The target is a cytoplasmic protein from a candidate division WOR-3 bacterium; the sequence shown may be one domain of it.

Target sequence: MKKVALFTFNTDPVAFAHALLNAIEMRAKGWDAKVVIEGDSVKFVSLLRNETKPFADVWRRARDTGAIDCVCKACARKAGVEPAAIEQDLMLCSEMNGHPSMARFMEQGYEVVVV

Starting binder sequence: GEEEELEEITEEDLEELLEELEKILAETKGSEEAIEEYIARVARRLKRSKNPNLYYRFRDHARKQFRKHPGEQRRKYIQALNDQ

Backbone model:
Amino acid sequence: MKKVALFTFNTDPVAFAHALLNAIEMRAKGWDAKVVIEGDSVKFVSLLRNETKPFADVWRRARDTGAIDCVCKACARKAGVEPAAIEQDLMLCSEMNGHPSMARFMEQGYEVVVV
Amino acid sequence: GEEEELEEITEEDLEELLEELEKILAETKGSEEAIEEYIARVARRLKRSKNPNLYYRFRDHARKQFRKHPGEQRRKYIQALNDQ
């Protein structure tokens, strides 16, 4: 079984949506695939709550399938989206100076992909 | 000052913690506050242990169990994890 952690940094909504779509597909294939939301891409946690936004449906599917591992806590606080993450039942990761650790995922057997 | 040694938590200990979580989540008359307190206590204990990566194994298994519950209960249990 493949284990993949997709770390999102890109602020392009198409790039973000493709990370989500790939994670959804990987999980449908039985892989342990997760998305970790970092950097300025944390803005999508707030923006895509609006169901009229492009890719809001993809965001909802990713959340509903359990594909979202966590949101960077430091990044979410800086961008003011921590309440939005909490409201949507998302985990916050802060194990590496307030940020998610790629090394932790590698130690846990995940291939890390940066988007 | 005094040096504190971190608690060593084994794979067997983690399994027992997860079994207890499953048990209290299945109780029909269980207190939500007691469940939240258990989740918070275990999360804090794991994060402060010699092997804090066990927290992520607990978290991931717990989240799977939480998905069997109504959204309001699930949110409270997830928040108990996030508050640690």
């Amino acid at each position: 079984m493949k284990k993949v952690a997709l770390f999102t940094f890109n602020t392009d909504p198409v790039a973000f949506a493709h990370a989500l779509l790939n994670a959804i597909e990987m999980r449908a294939k039985g892989w342990d695939a997760k998305v970790v939301i970092e950097g300025d891409s944390v803005k999508f946690v707030s923006l895509l709550r609006n169901e009229t936004k492009p890719f809001a449906d993809v965001w909802r599917r990713a959340r509903d399938t359990g594909a979202i591992d966590c949101v960077c806590k430091a990044c979410a606080r800086k961008a003011g989206v921590e309440p939005a993450a909490i409201e949507q039942d998302l985990m916050l990761c802060s194990e590496m100076n307030g940020h998610p650790s790629m090394a932790r995922f590698m130690e846990q057997g995940y291939e890390v992909v940066v988007v | 000052g005094e040096e504190e040694e971190l608690e060593e938590i084994t794979e067997e200990d983690l399994e027992e913690l997860l079994e207890e979580l499953e048990k209290i989540l299945a109780e029909t008359k269980g207190s939500e506050e007691a469940i939240e307190e258990y989740i918070a206590r275990v999360a804090r204990r794991l994060k402060r242990s010699k092997n804090p990566n066990l927290y992520y194994r607990f978290r991931d298994h717990a989240r799977k169990q939480f998905r069997k519950h109504p959204g309001e209960q699930r949110r409270k249990y997830i928040q108990a994890l996030n508050d640690q």

Every structure and every change in binding described here was computed by modelling the complex, not measured.

### Design 1: Y77F

The first mutation, Y77F, was on the binder's fourth helix. Tyr77 had no steady contact with the target, and the swap removed only its hydroxyl group, leaving the aromatic ring.

Binding after Y77F was predicted to be stronger, so the mutation was carried forward. Phe77 made no steady target contact either, so the contacts don't explain the gain.

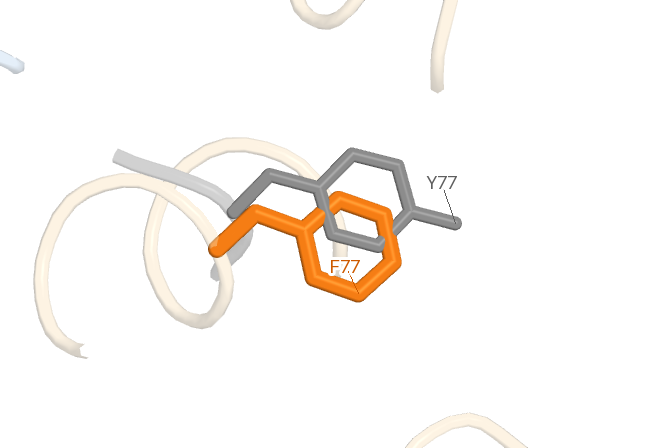
Close-up of Y77F, with the old side chain in gray and the new one in orange; no target residue (blue) is close enough to be drawn. Throughout, dashed lines are the polar contacts of just the one model drawn; only those that persist from model to model count as bonds in the text.

### Design 2: I78V

Next along the same helix was Ile78, which packed against Asp89 and Met91 in a target loop. I78V kept the side chain hydrophobic and branched but made it smaller.

Within the binder, the I78V change was predicted to leave its affinity for the target about the same, and the parent sequence stayed as it was. Val78 still packed on Asp89 but no longer on Met91, and the binder's Asn82 lost its packing on the target's Leu92. The smaller side chain probably reached less of the loop, at little predicted cost.

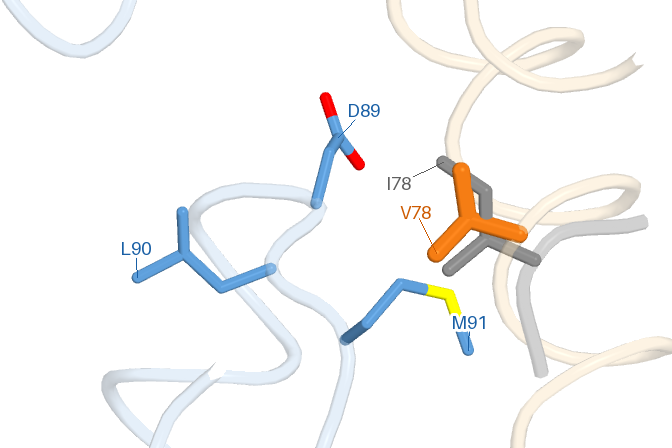
Close-up of I78V, with the target's Asp89, Leu90 and Met91.

### Design 3: R63F + L81K

These two mutations changed binder residues that both packed on the target's Met91: Arg63 from helix 3 and Leu81 from helix 4. R63F replaced a charged side chain with an aromatic one, while L81K put a charge where there had been a hydrophobic side chain.

Once the R63F + L81K variant was considered, binding was expected to decrease greatly relative to the parent sequence, which was kept. The model settled on no reliable placement, so the new contacts can't be read. A charged Lys is probably a poor replacement for Leu against Met91, but the two mutations were not tested apart.

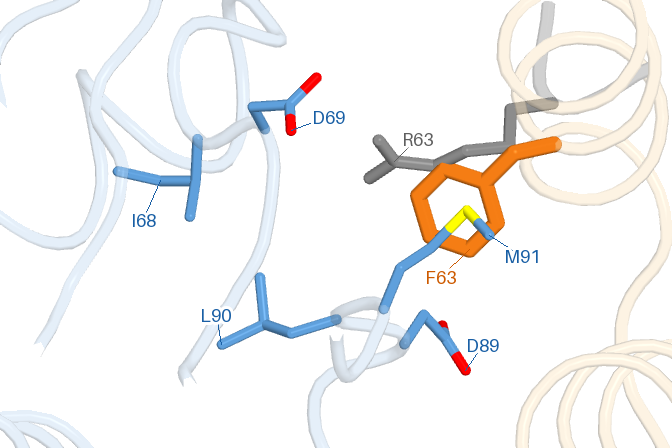
Close-up of R63F, with the target's Ile68, Asp69, Asp89, Leu90 and Met91.

### Design 4: R63E + R67Y

Arg63 was changed again, this time to the opposite charge. R67Y joined it one helical turn along, where the binder's Arg67 had only light contact with the target's Arg63, Asp64 and Gly66.

With R63E + R67Y in place, the binder was predicted to bind the target much less readily, and the parent sequence was retained. Again there was no dependable pose to examine. Glu63 would bring negative charge towards a region containing the target's Asp69 and Asp89, a likely source of repulsion, though R67Y may also have contributed.

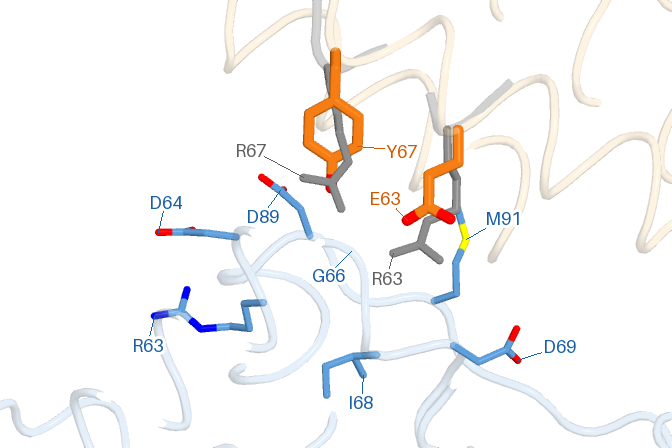
Close-up of R63E and R67Y, with the target's Arg63, Asp64, Gly66, Ile68, Asp69, Asp89 and Met91.

### Design 5: R67V + R74K

R67V replaced the same lightly touching Arg with a short hydrophobic residue. R74K, on helix 4, was a milder swap: Arg74 packed on the target's Asp89 and formed a salt bridge with it, and Lys keeps the positive charge.

Binding after R67V + R74K was predicted to be weaker, so neither mutation was kept. Val67 had no steady target contact. Lys74 kept the salt bridge but lost the packing, which suggests that charge alone did not fully replace Arg here. The pair leaves open which change mattered more.

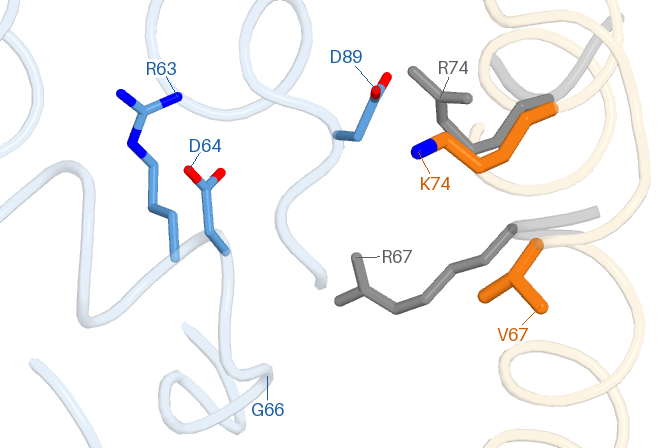
Close-up of R67V and R74K, with the target's Arg63, Asp64, Gly66 and Asp89.

### Design 6: R63H + R75Y + I78Y + Q79G

This design reworked much of the surface facing the target's loop. In the parent sequence, Arg63 packed on Met91, Arg75 lightly touched Glu87 and Asp89, Ile78 packed on Asp89 and Met91, and Gln79 packed on Ile86.

Within the binder, the R63H + R75Y + I78Y + Q79G change was predicted to decrease its affinity for the target, and the parent sequence stood. There were new contacts: His63 hydrogen-bonded to the backbone of Asp89, Tyr75 packed on Ile86 and Glu87, Tyr78 hydrogen-bonded to Asp89, and the binder's Asp83 formed a salt bridge with Lys73. Against these, Gly79 lost its steady contact, and Asn82 lost its packing on Met91 and its hydrogen bond to the backbone of Leu90. Those losses may have outweighed the gains.

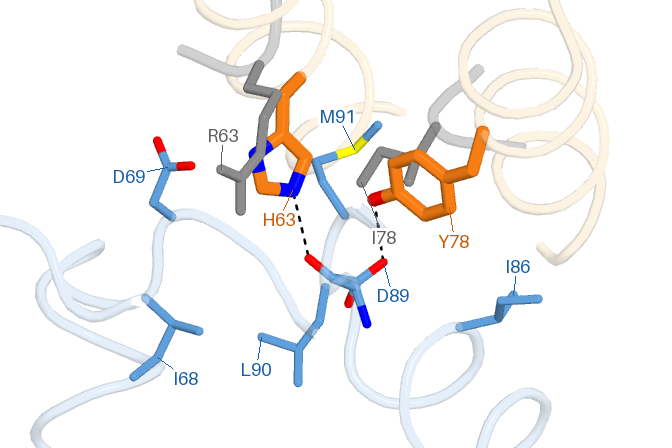
Close-up of R63H and I78Y, with the target's Ile68, Asp69, Ile86, Asp89, Leu90 and Met91.

### Design 7: Q79L + L81M

Both mutations were on helix 4. Gln79 packed on the target's Ile86 and Leu81 on its Met91. Q79L traded a polar side chain for a hydrophobic one, while L81M exchanged one hydrophobic side chain for a more flexible one.

Once the Q79L + L81M variant was considered, binding was expected to decrease relative to the parent sequence, which remained in place. Leu79 still packed on Ile86 and Met81 on Met91, so the contacts give no clear reason for the loss.

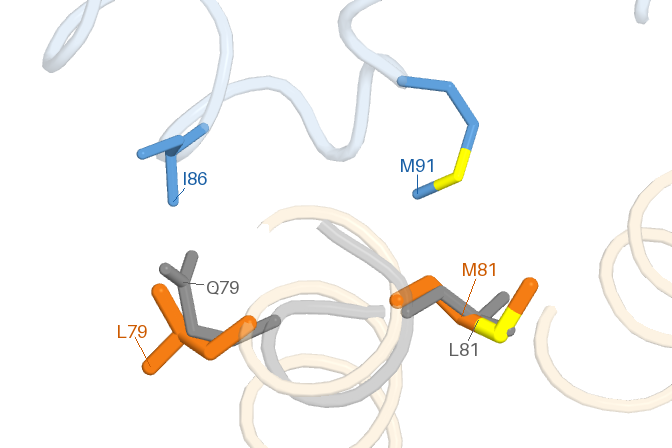
Close-up of Q79L and L81M, with the target's Ile86 and Met91.

### Design 8: D13E + N53L

D13E lengthened an acidic side chain on helix 1 that had no steady target contact. N53L was at the interface, on helix 3, where Asn53 had only light contact with the target's Arg104, Glu107 and Gln108.

With D13E + N53L, the binder was predicted to bind the target more readily, and both mutations joined the parent sequence. Leu53 packed on Arg104 and Gln108, while Glu13 still touched nothing. The hydrophobic Leu probably packed better than the polar Asn, but D13E was not separated from it.

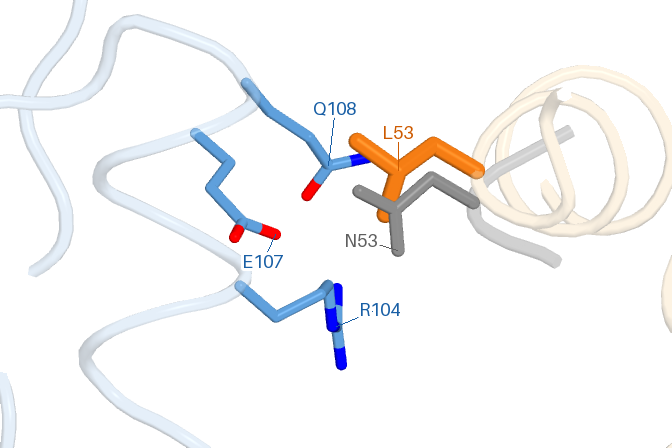
Close-up of N53L, with the target's Arg104, Glu107 and Gln108.

### Design 9: E36A + R75H

E36A removed a charge from helix 2, away from any steady target contact. R75H replaced an Arg on helix 4 that packed on the target's Glu87 and hydrogen-bonded to its backbone.

Binding after E36A + R75H was predicted to be stronger, and both mutations were carried forward. His75 packed on Ile86 and Asp89 and hydrogen-bonded to Asp89, while the binder's Ile78 gained packing on Met91. A ring that can also hydrogen-bond seems to suit this spot, although E36A came with it.

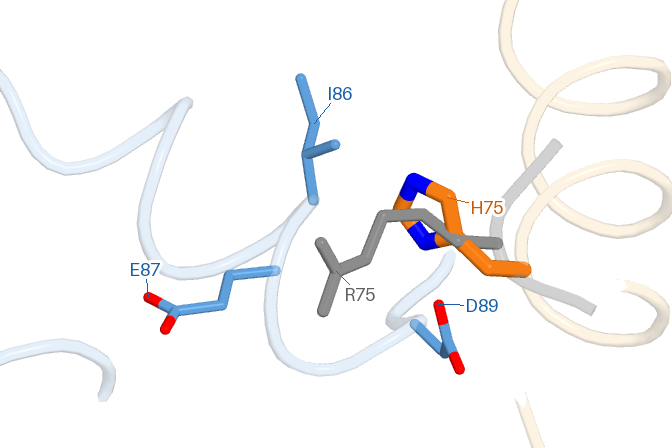
Close-up of R75H, with the target's Ile86, Glu87 and Asp89.

### Design 10: Y56Q + N82Y

Tyr56, on helix 3, packed on the target's Arg104 and hydrogen-bonded to Glu95. Asn82, near the end of helix 4, packed on Met91 and hydrogen-bonded to the backbone of Leu90 and Leu92. Y56Q removed an aromatic ring, and N82Y added one.

Within the binder, the Y56Q + N82Y change was predicted to decrease its affinity for the target sharply, so the parent sequence was unchanged. No trustworthy pose emerged. Tyr is much larger than Asn and may not fit the space at position 82, but the loss of Tyr56 could matter just as much.

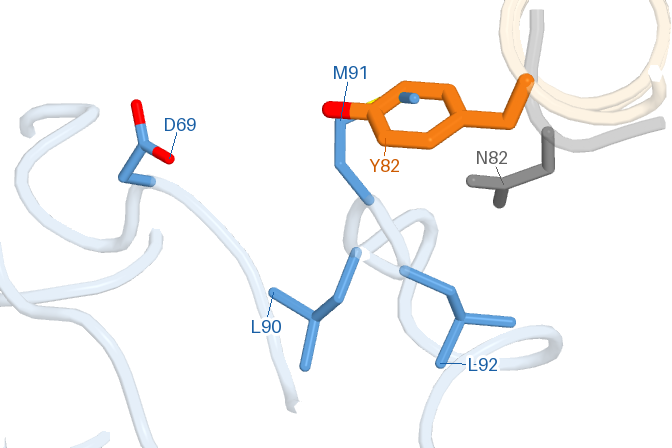
Close-up of N82Y, laid onto the earlier design's pose, with the target's Asp69, Leu90, Met91 and Leu92.

### Design 11: K23R + N51D

Neither Lys23 on helix 1 nor Asn51 in a loop had steady contact with the target. K23R kept a positive charge, while N51D introduced a negative one.

Once the K23R + N51D variant was considered, binding was expected to decrease relative to the parent sequence, and neither mutation was kept. The new residues made no steady target contact. Elsewhere, Leu53 gained packing on Glu107, but Ile78 lost its packing on Met91 and Gln79 lost its packing on Ile86. Those losses fit the result, though why distant mutations would cause them is unclear.

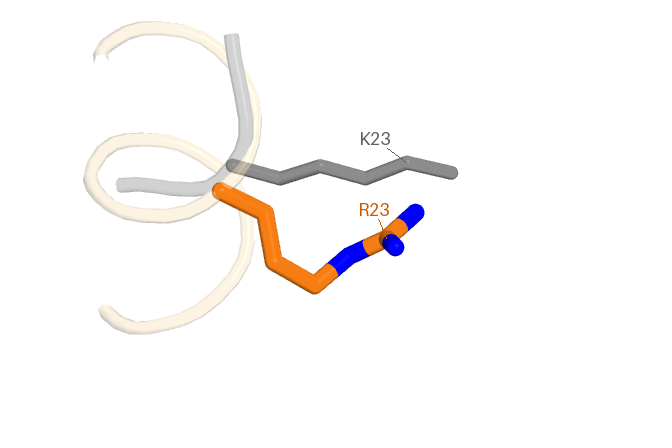
Close-up of K23R, with no target residue close enough to be drawn.

### Design 12: E8N + R63V + H69L + E72K

Only one of these mutations was at a residue in steady contact with the target. Arg63 packed on Met91 and hydrogen-bonded to the backbone of Ile68 and Asp69; R63V gave up its charge and length. The binder's Glu8, His69 and Glu72 had no steady target contact.

With E8N + R63V + H69L + E72K, the binder was predicted to bind the target more readily, and the whole set entered the parent sequence. Val63 kept the packing on Met91 but not the hydrogen bonds. A compact hydrophobic side chain may suit Met91, but the other mutations could equally account for the gain.

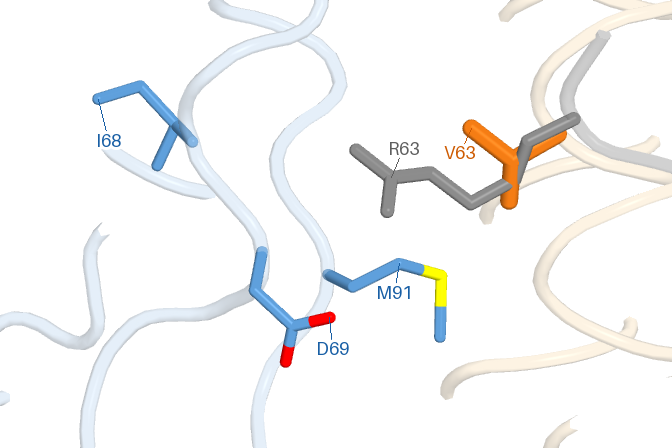
Close-up of R63V, with the target's Ile68, Asp69 and Met91.

### Design 13: I24L + L53N + K76L + N82Q

L53N restored the original Asn in place of a Leu that packed on the target's Arg104. N82Q lengthened a side chain that packed on Met91 and Leu92 and hydrogen-bonded to the backbone of Leu90 and Leu92. Ile24 and Lys76 had no steady target contact.

Binding after I24L + L53N + K76L + N82Q was predicted to be much weaker, and the parent sequence stayed. Asn53 hydrogen-bonded to Glu107 but no longer packed on Arg104. Gln82 kept only its packing on Met91 and its hydrogen bond to Leu92's backbone, and Gln79 lost its packing on Ile86. The longer Gln probably fits less well than Asn, though it shares the blame with the other changes.

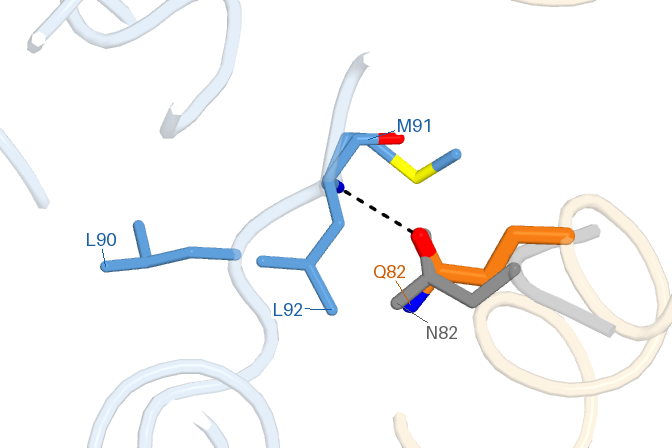
Close-up of N82Q, with the target's Leu90, Met91 and Leu92.

### Design 14: D60S

Asp60, on helix 3, formed a salt bridge with the target's Lys34, although it also sat near the like-charged Asp69. D60S replaced it with a small, uncharged residue.

Within the binder, the D60S change was predicted to decrease its affinity for the target, and Asp60 was retained. Ser60 had only slight contact with Lys34, and the neighbouring Arg59 lost its salt bridge with Asp69. The binder's Arg67 gained a hydrogen bond to the backbone of the target's Arg63. As the only mutation here, D60S points to the lost charge pairing as the likely cause.

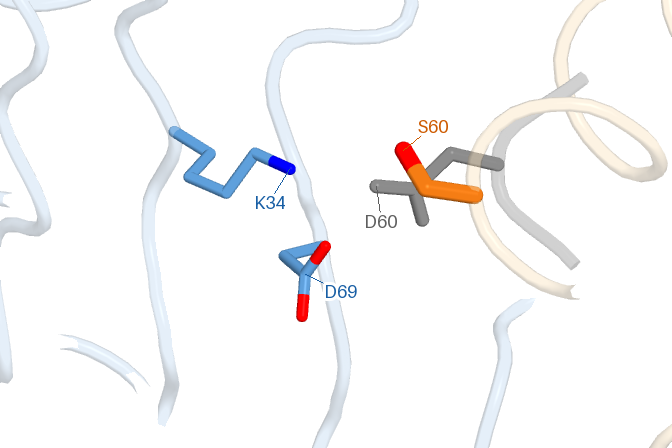
Close-up of D60S, with the target's Lys34 and Asp69.

### Design 15: R59N + N82W

Arg59, on helix 3, formed a salt bridge with the target's Asp69 and packed on Met91, despite lying near the positively charged Lys34 and Arg104. R59N removed that charge. N82W placed a large aromatic side chain where Asn82 packed on Met91 and Leu92 and hydrogen-bonded to the backbone of Leu90 and Leu92.

Once the R59N + N82W variant was considered, binding was expected to decrease greatly relative to the parent sequence, which was kept. The model gave no firm placement from which to read contacts. Asn59 could not replace Arg59's charge pairing with Asp69, a plausible part of the loss alongside the bulk of Trp82.

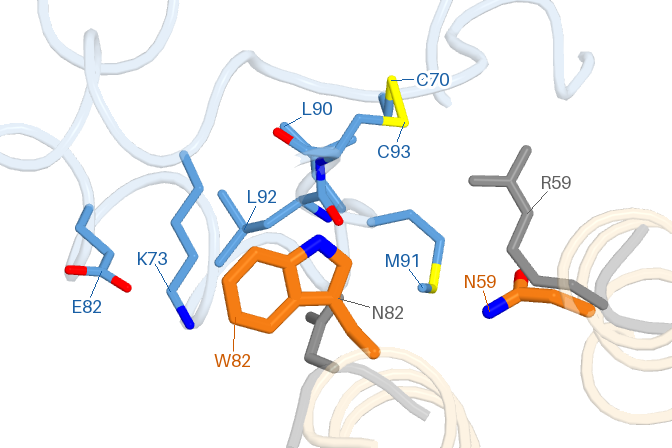
Close-up of R59N and N82W, laid onto the earlier design's pose, with the target's Cys70, Lys73, Glu82, Leu90, Met91, Leu92 and Cys93.

### Design 16: N8D + T28L + V42A + L53N

L53N returned, again removing the Leu that packed on the target's Arg104. The other mutations were at Asn8, Thr28 and Val42, none in steady contact with the target.

With N8D + T28L + V42A + L53N, the binder was predicted to bind the target less readily, and the parent sequence was left alone. Asn53 only lightly touched Glu107 and Gln108, and the other new residues had no steady contact. Losing the hydrophobic packing on Arg104 is a reasonable explanation, but not an isolated one.

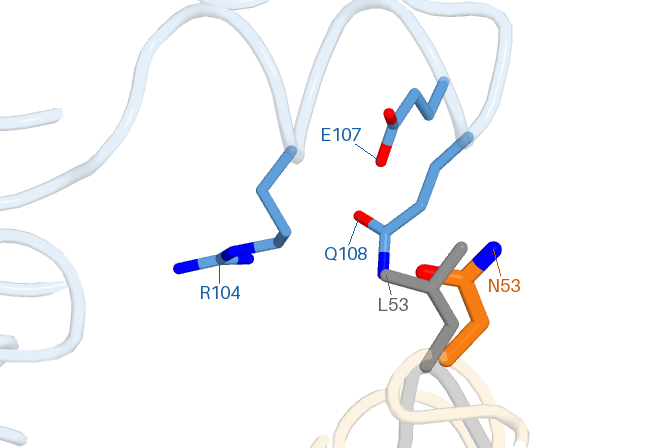
Close-up of L53N, with the target's Arg104, Glu107 and Gln108.

### Design 17: L53I + Y56F + D60M + R74N

Here the mutations ran across the interface. Leu53 packed on the target's Arg104, Tyr56 on Glu95 and Arg104, Asp60 paired with Lys34, and Arg74 formed a salt bridge with Asp89. L53I and Y56F were conservative swaps, whereas D60M and R74N each removed a charge.

Binding after L53I + Y56F + D60M + R74N was predicted to be much weaker, so none of the mutations was kept. No pose was clear enough to interpret. The loss of two charge pairings probably contributed, but the shares of the individual changes are unknown.

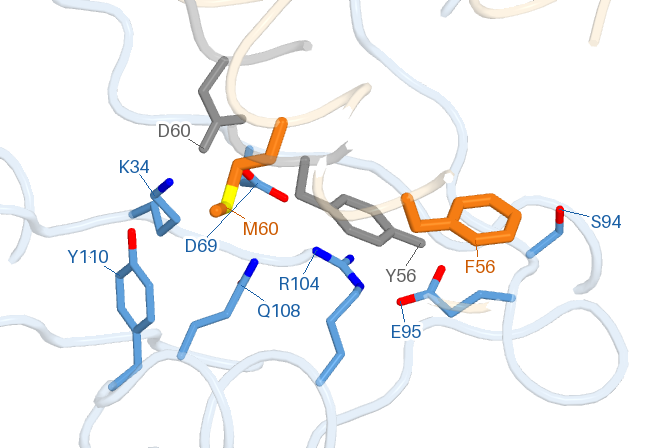
Close-up of Y56F and D60M, with the target's Lys34, Asp69, Ser94, Glu95, Arg104, Gln108 and Tyr110.

### The final sequence

The best design overall was Design 12, which combined Y77F, D13E + N53L, E36A + R75H and E8N + R63V + H69L + E72K. Its predicted binding was far stronger than that of the starting sequence.

Final binder sequence: GEEEELENITEEELEELLEELEKILAETKGSEEAIAEYIARVARRLKRSKNPLLYYRFRDHAVKQFRKLPGKQRHKFIQALNDQ

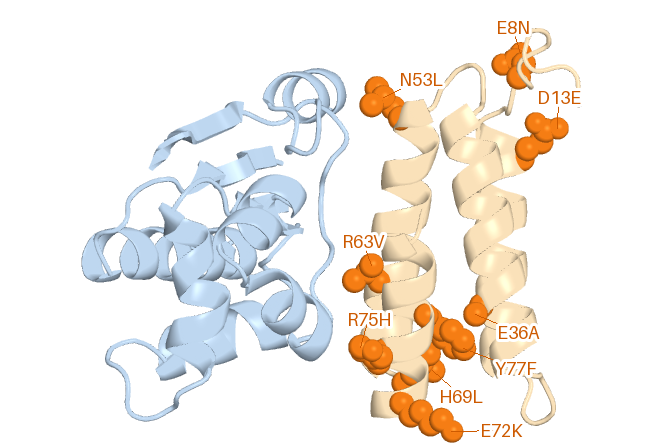
The whole final complex, with the target in pale blue, the binder in pale orange and the side chains that differ from the start shown as orange spheres.

### What this target wants from a binder

The predictions favor a binder whose third and fourth helices surround the target's Met91 loop while pairing with the charges around it. Near Met91, they favor compact hydrophobic side chains at positions 78 and 81. Ile78 could shrink to Val with little predicted change, but Lys81 and Met81 appeared only in weaker combinations. Val63 belongs to the best design, although the starting Arg63 also packed on Met91; Phe, Glu and His there all came in losing sets.

Position 82 favors Asn, which combines packing with hydrogen bonds to the loop's backbone. Tyr, Gln and Trp all coincided with large predicted losses, though always beside other mutations.

Charge matters at the edges. Asp60 facing Lys34 has the clearest support, because D60S was tested alone. Arg59 facing Asp69 and Arg74 facing Asp89 also look worth keeping, with less certainty. At the Arg104 end, the predictions favor Leu53 and Tyr56; their replacements fared poorly, but only in combinations. His75 and Gln79 suit the area around Ile86, again without isolated proof.

What to avoid is added bulk at position 82, lost charge partners at 59, 60 and 74, and negative charge at 63. Residues away from the interface deserve caution too: Y77F alone improved predicted binding, and K23R + N51D weakened it, without direct contacts to explain either.